The binder covers a largely helical patch, edged by loops and a strand, on the molybdopterin synthase sulfur carrier subunit of a Chloroflexota bacterium. All structures and binding outcomes here are computed predictions, not measurements.

Target: MSVSIYIPSPFRTITGSKDYISAVGNTVEDILDSIEEQYPGFSHLVFDEQHKLPGHINIYLNNQEIHEIEGLQTKVRSGDQLAIIPALAGGTM

Starting antibody Fv: VH: QVQLQQPGAELVKPGASVKLSCKASGYTFTNRPINWVKQRPGQGLEWIGNIEPVSGVTNYNERFKSKATLTVDTSSSTAYMQLSSLTSDDSAVYYCARPKYFDTPFAYWGQGTLVTVSA VL: EIVMTQAAPSVPVTPGESVSISCRSSKSLEVLGEVSLLYWFLQRPGQSPQLLIYRASNRLSGVPDRFSGSGSGTAFTLRISRVEAEDVGVYYCLQRLELQKTFGAGTKLELK

The two are predicted to dock like this:
């Protein structure tokens, strides 16, 4: 499954200033994890040590927050759009 | 349980080709790339290349570009490596491996296939 | 190509002692100013390689805490405290900063 991913401004240093990238995978977790291959260090920004989302990161699939579906296990389809939306504060939530 | 199953051994003649298999189970085959690694007897590990199962995109170590061809059959959850124009230098154990997550590479290994090139 | 150098081809050790294995890279493996893409593997005799340490210092689940990784940039160390007989084998470092992955030549840990 190929999806388009919106990269928030704080993460664009890793993606070479790109605000949208494409990745492949079957779930939201797989999509976010696969970015690491082309953009080393990306996983450190979006996953904690247990490979879960940190509290200051929200993910939307087609404008719906993934918590309302199946979280990181939410399945994706080709042409879906993800958005990575950090909280305004840079500290813990 | 993640498993990568490889045949134990292949005996082949110089100048021939061999196609090695790596059958994946215990996970969704398309979620992770398959890497291949060579180890000659008593020697170290050499990365050969990898393949992304959805796109078929490959990355090769330059030293193996003319030796190895990586493919997948997603319907059988199987990765393949063809080694061409075999010589005695190709006698080695060949492993397939996959990451757990992309930042934890080579977390799962097959048992390796011993290729012996003998006249 | 990033060259990975393990200067010692073998290290003898007495059970119960501690040992350190070194690895150097020809290029800094650091990203984000804090993460090094350096990995340690053990291959026991007759077995497939086994991942021990990821991102220089993180133990994979199930790896005993007597294994620890340290270092950053171009110089890395794997330390094994209180070596046991099951720790015998060849230790490899690996970099994945680039798509072309490269291993060190290996360091064999041998019982005295």
């Amino acid at each position: 499954m190929s999806v388009s991913i919106y990269i928030p401004s704080p993460f664009r240093t890793i993606t070479g200033s790109k605000d949208y990238i494409s990745a492949v995978g079957n779930t939201v977790e797989d999509i976010l994890d696969s970015i690491e291959e082309q953009y080393p260090g990306f996983s450190h920004l979006v996953f904690d040590e247990q490979h879960k989302l940190p509290g200051h990161i929200n993910i939307y699939l087609n404008n719906q927050e993934i918590h309302e579906i199946e979280g990181l296990q939410t399945k994706v389809r080709s042409g879906d759009q993800l958005a990575i939306i950090p909280a305004l504060a840079g500290g813990t939530m | 349980q993640v498993q990568l199953q490889q045949p134990g051994a292949e005996l082949v003649k110089p100048g021939a080709s061999v196609k090695l298999s790596c059958k994946a189970s215990g996970y969704t085959f398309t979620n992770r790339p398959i890497n291949w690694v060579k180890q000659r007897p008593g020697q170290g590990l050499e990365w050969i290349g990898n393949i992304e199962p959805v796109s078929g995109v490959t990355n090769y170590n330059e030293r193996f570009k003319s030796k190895a061809t990586l493919t997948v059959d997603t319907s059988s959850s199987t990765a393949y490596m063809q080694l061409s124009s075999l010589t005695s230098d190709d006698s080695a154990v060949y492993y397939c491996a996959r990451p757990k997550y992309f930042d934890t590479p080579f977390a799962y290994w097959g048992q390796g296939t011993l290729v012996t090139v003998s006249a | 190509e990033i060259v990975m150098t393990q200067a010692a081809p073998s290290v003898p050790v007495t059970p119960g002692e501690s040992v350190s294995i070194s690895c150097r890279s020809s290029k800094s493996l650091e990203v984000l100013g804090e993460v090094s893409l350096l990995y340690w593997f053990l291959q026991r005799p007759g077995q497939s390689p086994q991942l021990l340490i990821y991102r220089a210092s993180n133990r994979l689940s199930g790896v005993p805490d007597r294994f620890s990784g340290s270092g950053s940039g171009t110089a890395f160390t794997l330390r094994i405290s209180r070596v046991e007989a099951e720790d015998v084998g060849v230790y490899y470092c690996l970099q994945r900063l680039e798509l072309q992955k490269t291993f060190g030549a290996g360091t064999k840990l041998e019982l005295k």

Binder residues are marked HC (heavy chain) or LC (light chain), and unmarked residues belong to the target. Numbering runs sequentially along each chain.

## Mutant 1

Q: What does LC E34T/L37W do?

A: It underperforms badly in silico. In the parent sequence, LC Glu34 hydrogen-bonds to His44 and LC Leu37 rests against Pro40. The mutant has no reliable placement. Tryptophan may be too bulky here, but neither mutation is tested alone.

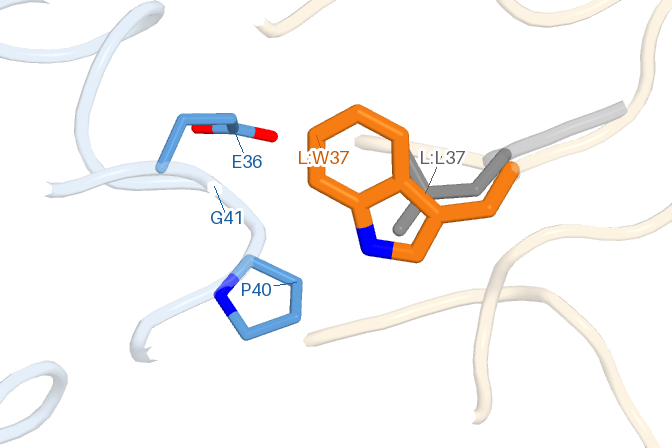
LC L37W overlaid on the parent pose near Glu36, Pro40 and Gly41, with the old side chain gray, the new one orange and target residues blue. The close-ups each come from a single predicted structure, whose polar contacts are dashed; the description keeps to bonds found in a majority of the models.

## Mutant 2

Q: How does LC L32Q/E34L fare?

A: The pair is predicted to weaken binding. LC Leu32 normally nestles against Ile14, His44 and Leu45, a largely hydrophobic spot that may suit polar glutamine poorly. LC Leu34 also lacks a side-chain group for hydrogen bonding to His44. Without a dependable pose, both explanations are tentative.

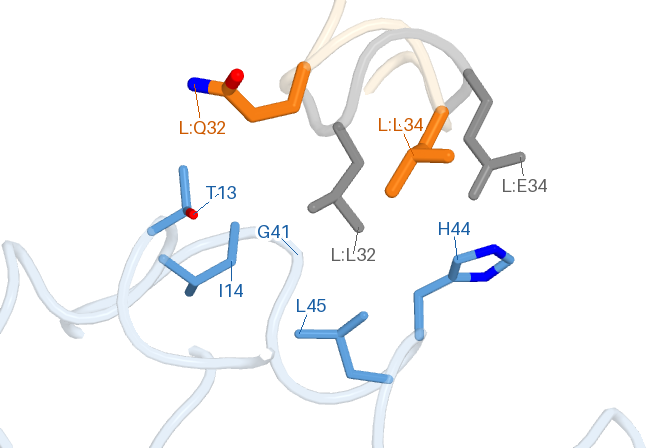
LC L32Q/E34L overlaid on the parent pose near Ile14, His44 and Leu45.

## Mutant 3

Q: What follows from LC R96K?

A: It is predicted to diminish binding sharply. LC Arg96 in CDR-L3 lies against Glu36 and forms a salt bridge with it, whereas the mutant cannot be placed confidently. Lysine keeps the charge, so arginine's reach and broad guanidinium group probably matter.

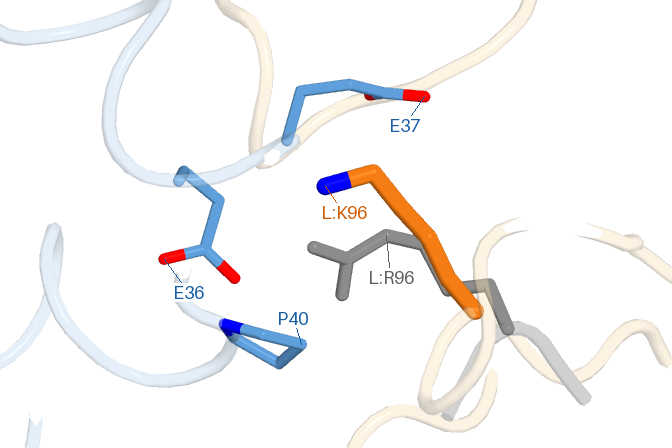
LC R96K beside Glu36, Glu37 and Pro40.

## Mutant 4

Q: What happens with HC Y101R/LC L37M?

A: This mutant underperforms in silico. HC Tyr101 sits against Asp33 and His51. Arginine leaves Asp33 but hydrogen-bonds to His51 and pairs with Glu29, while LC Met37 still meets Pro40. Losses elsewhere may outweigh the new bonds: HC Thr30 releases Asn26, and LC Leu99 leaves Glu37.

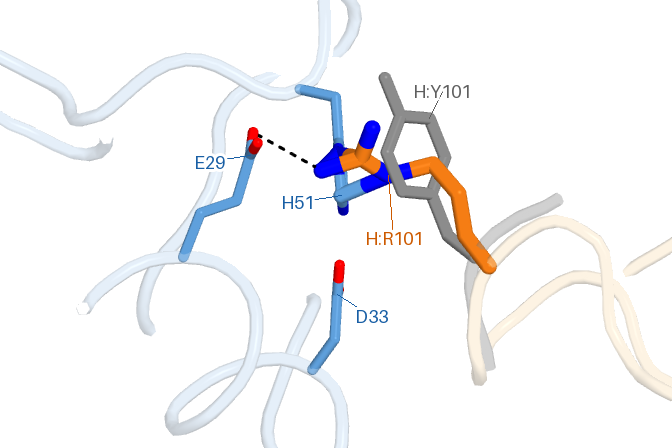
HC Y101R with Glu29, Asp33 and His51.

## Mutant 5

Q: How does HC N31H/LC E34S compare?

A: These mutations are predicted to diminish binding. HC Asn31 hydrogen-bonds to Asn26 and Asp30, whereas histidine merely leans on them. LC Ser34 loses glutamate's bond to His44, and LC Leu99 again leaves Glu37. Any of these losses could contribute.

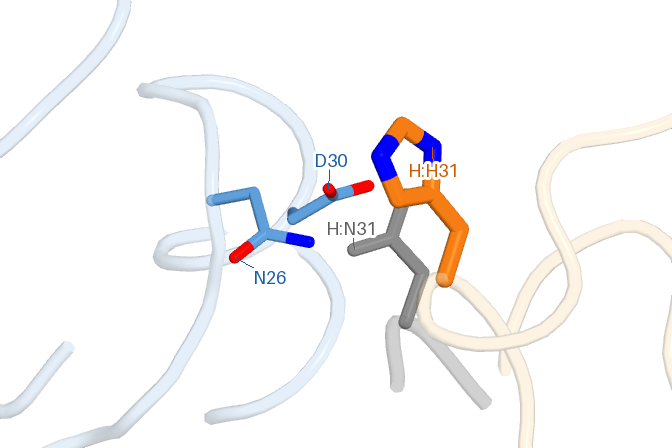
HC N31H beside Asn26 and Asp30.

## Mutant 6

Q: What is the effect of HC Y101D?

A: It is predicted to weaken binding greatly, and no trustworthy pose emerges. The ring that meets Asp33 and His51 gives way to a short carboxylate, which probably covers less surface and is repelled by Glu29 and Asp33.

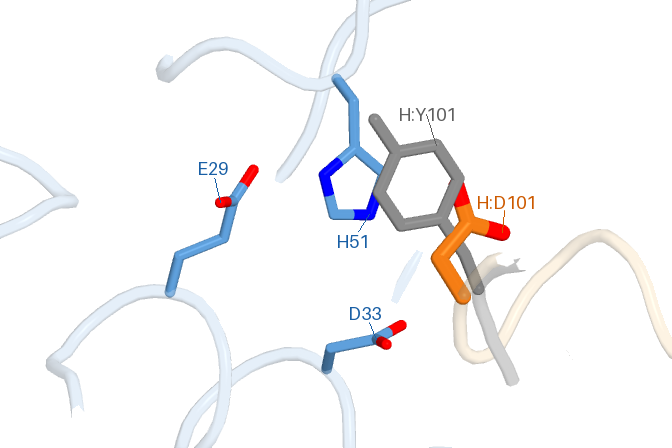
HC Y101D overlaid on the parent pose near Glu29, Asp33 and His51.

## Mutant 7

Q: What does HC N31S/LC N58R do?

A: It outperforms in silico and becomes the parent sequence. LC Asn58 in CDR-L2 has no lasting target contact, but the longer arginine reaches Glu49 to form a salt bridge. HC Ser31 gives up asparagine's hydrogen bonds and only grazes Asp30. The bridge is the likelier source of the gain, although neither mutation is isolated.

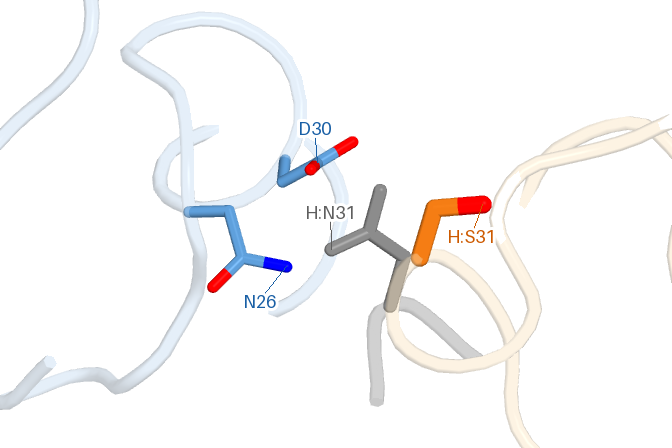
HC N31S beside Asn26 and Asp30.

## Mutant 8

Q: How does HC N59D fare?

A: It underperforms the new parent sequence by a wide margin in silico. HC Asn59 in CDR-H2 just brushes Glu37. Aspartate is similar in size but puts a negative charge beside that carboxylate, so repulsion is the likely cause.

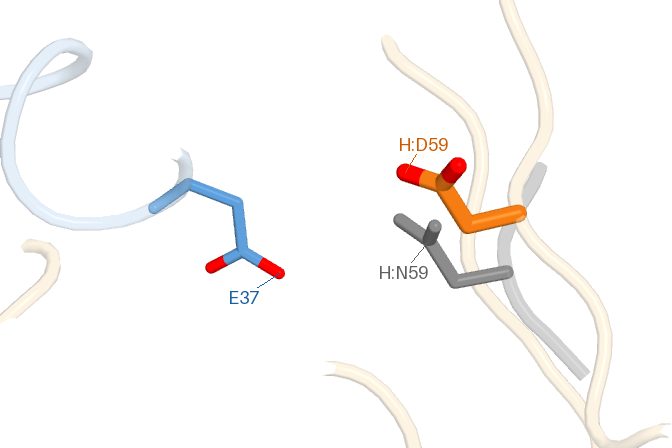
HC N59D next to Glu37.

## Mutant 9

Q: What comes of HC Y101T/LC R58I?

A: Together they are predicted to weaken binding severely, leaving the pose uncertain. Threonine lacks the ring that lies against Asp33 and His51, and isoleucine cannot form the salt bridge to Glu49. Either loss could be responsible.

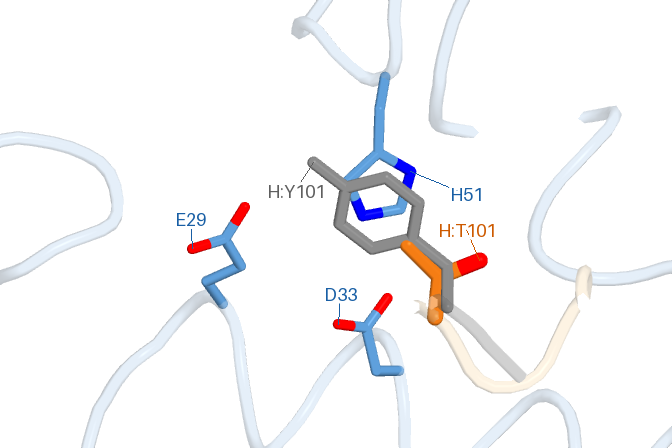
HC Y101T with Glu29, Asp33 and His51.

## Mutant 10

Q: What happens with HC P99K?

A: It is predicted to boost binding and is carried forward. HC Pro99 in CDR-H3 makes no stable contact, while lysine forms salt bridges with both Asp33 and Glu37. HC Arg32, HC Pro33 and HC Val54 also settle against Asp33, Glu37 and Val24, respectively.

In exchange, Asp33 loses its contact with HC Tyr101 and its backbone hydrogen bond with HC Phe102, and Glu37 loses a hydrogen bond with HC Asn50. A positive charge between two acids appears to be worth that rearrangement.

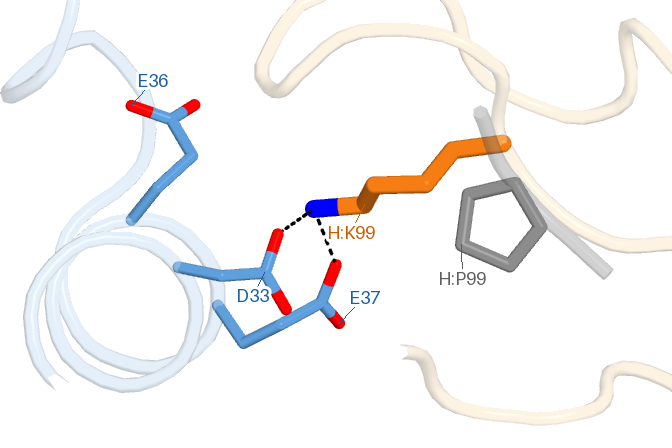
HC P99K with Asp33, Glu36 and Glu37.

## Mutant 11

Q: How does HC D103N/LC V35A compare?

A: In silico, it underperforms heavily. The mutated sites offer little explanation: HC Asn103 skims Ser43 and His51 as aspartate does, and LC Ala35 still meets His44. The cost may be indirect. Although LC Arg96 gains contact with Glu36, HC Phe102 leaves that residue, LC Leu32 leaves His44, and LC Tyr54 loses its hydrogen bond to His51.

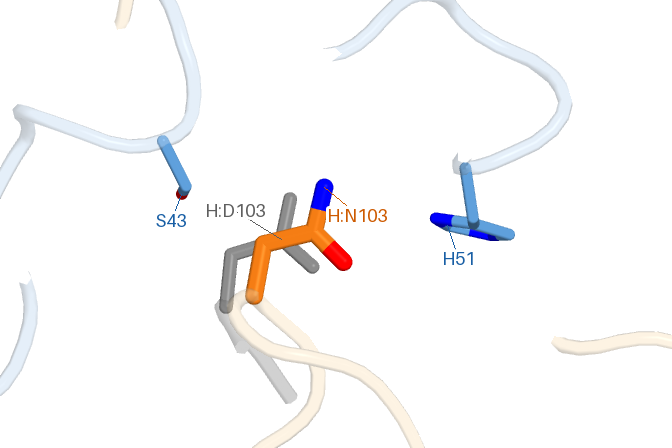
HC D103N near Ser43 and His51.

## Mutant 12

Q: What is the effect of LC V31I/R55G?

A: Predicted binding is about the same, so the parent sequence stays. LC Ile31 turns valine's glancing contacts with Ile14 and Gly41 into closer ones, and HC Asp103 meets His44. However, glycine removes the hydrogen bond from LC Arg55 to His44, and HC Thr30, LC Leu32 and LC Glu34 also lose interactions. Gains and losses may cancel.

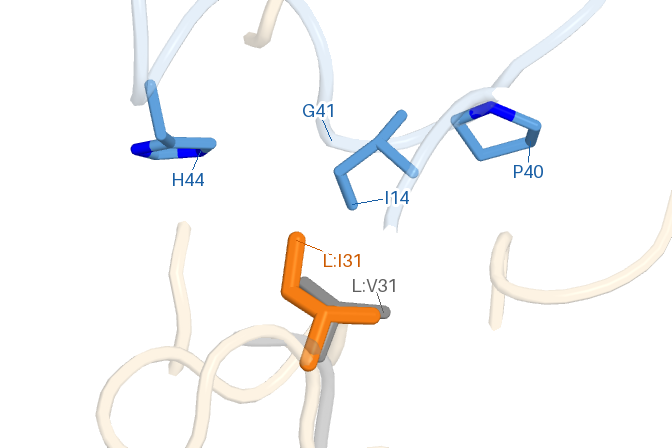
LC V31I with Ile14, Pro40, Gly41 and His44.

## Mutant 13

Q: What follows from HC V54L/LC K101R?

A: The pair is predicted to strengthen binding, and this mutant becomes the parent sequence. HC Leu54 extends valine's contact with Val24 to Gly25 and Asn26. LC Lys101 has by now lost its initial salt bridge to Glu37, and arginine restores it. LC Arg96 switches its bridge from Glu36 to Glu37, also bonding to that residue's backbone, and LC Arg58 settles against Glu49. Extra reach plausibly helps at both sites, but their contributions cannot be separated.

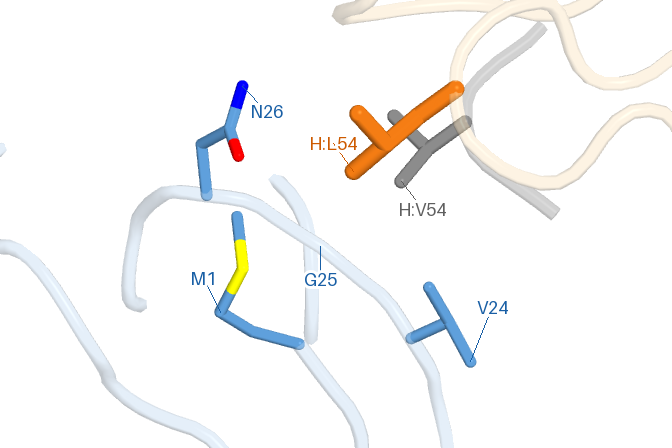
HC V54L with Met1, Val24, Gly25 and Asn26.

## Mutant 14

Q: What does HC P33Y do?

A: It roughly matches the parent sequence in silico and is not kept. Proline and tyrosine both rest on Glu37. HC Glu52 trades its awkward proximity to Glu37 for contact with Val24 and a hydrogen bond to Ser34. The contacts do not explain why this brings no net gain.

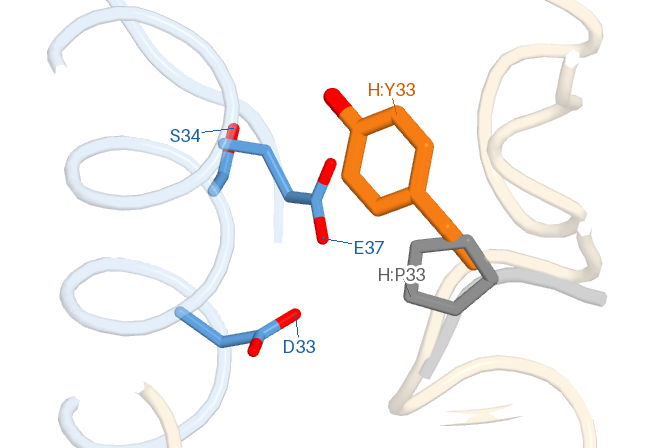
HC P33Y near Asp33, Ser34 and Glu37.

## Mutant 15

Q: How does HC K99G/Y101R fare?

A: It is predicted to diminish binding greatly. Glycine removes the salt bridges from HC Lys99 to Asp33 and Glu37. HC Arg101 replaces tyrosine's contact with His51 by a bond to its backbone and pairs with Glu29, while HC Arg32 loses Glu29 and LC Tyr54 loses its bond to His51. The missing lysine is probably costly, and the arginine may merely displace existing partners.

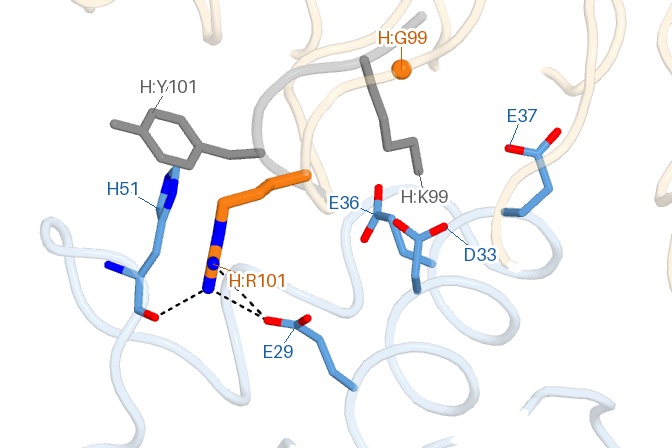
HC K99G/Y101R with Glu29, Asp33, Glu37 and His51.

## What the predictions favor

Mutant 13 is the best design overall. It carries HC N31S/V54L/P99K and LC N58R/K101R, far outperforms the starting design in silico, and has a confidently predicted interface.

Final design: VH: QVQLQQPGAELVKPGASVKLSCKASGYTFTSRPINWVKQRPGQGLEWIGNIEPLSGVTNYNERFKSKATLTVDTSSSTAYMQLSSLTSDDSAVYYCARKKYFDTPFAYWGQGTLVTVSA VL: EIVMTQAAPSVPVTPGESVSISCRSSKSLEVLGEVSLLYWFLQRPGQSPQLLIYRASRRLSGVPDRFSGSGSGTAFTLRISRVEAEDVGVYYCLQRLELQRTFGAGTKLELK

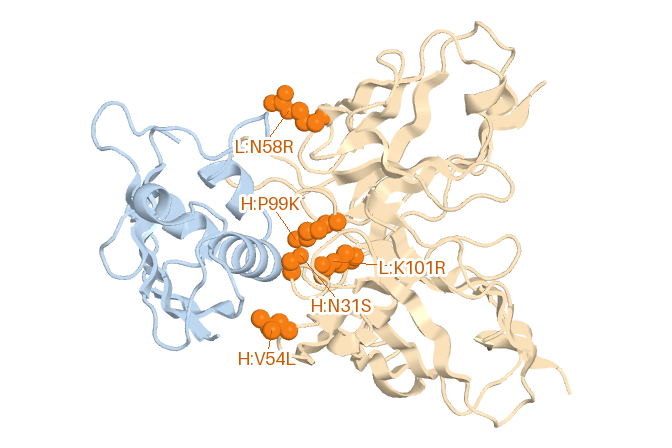
The final complex, with the target pale blue, the binder pale orange and side chains that differ from the start as orange spheres.

The predictions favor long, positive side chains facing the target's acids. HC Arg32 serves Glu29, Asp30 and Asp33, and HC Lys99 spans Asp33 and Glu37. LC Arg96 and LC Arg101 converge on Glu37, while LC Arg58 reaches Glu49.

Around these charges, they favor aromatic and aliphatic contacts: HC Tyr101 on His51, HC Phe102 across the helical face, HC Leu54 beside Val24, LC Leu32 against Ile14 and Leu45, LC Val35 on His44 and LC Leu37 on Pro40. LC Tyr54 and LC Arg55 add hydrogen bonds to His51 and His44, respectively.

They disfavor aspartate at HC 59 or HC 101 and lysine at LC 96. Positive charge alone is not enough, since every mutant that replaces HC Tyr101 underperforms in silico, including those in which arginine forms a new salt bridge.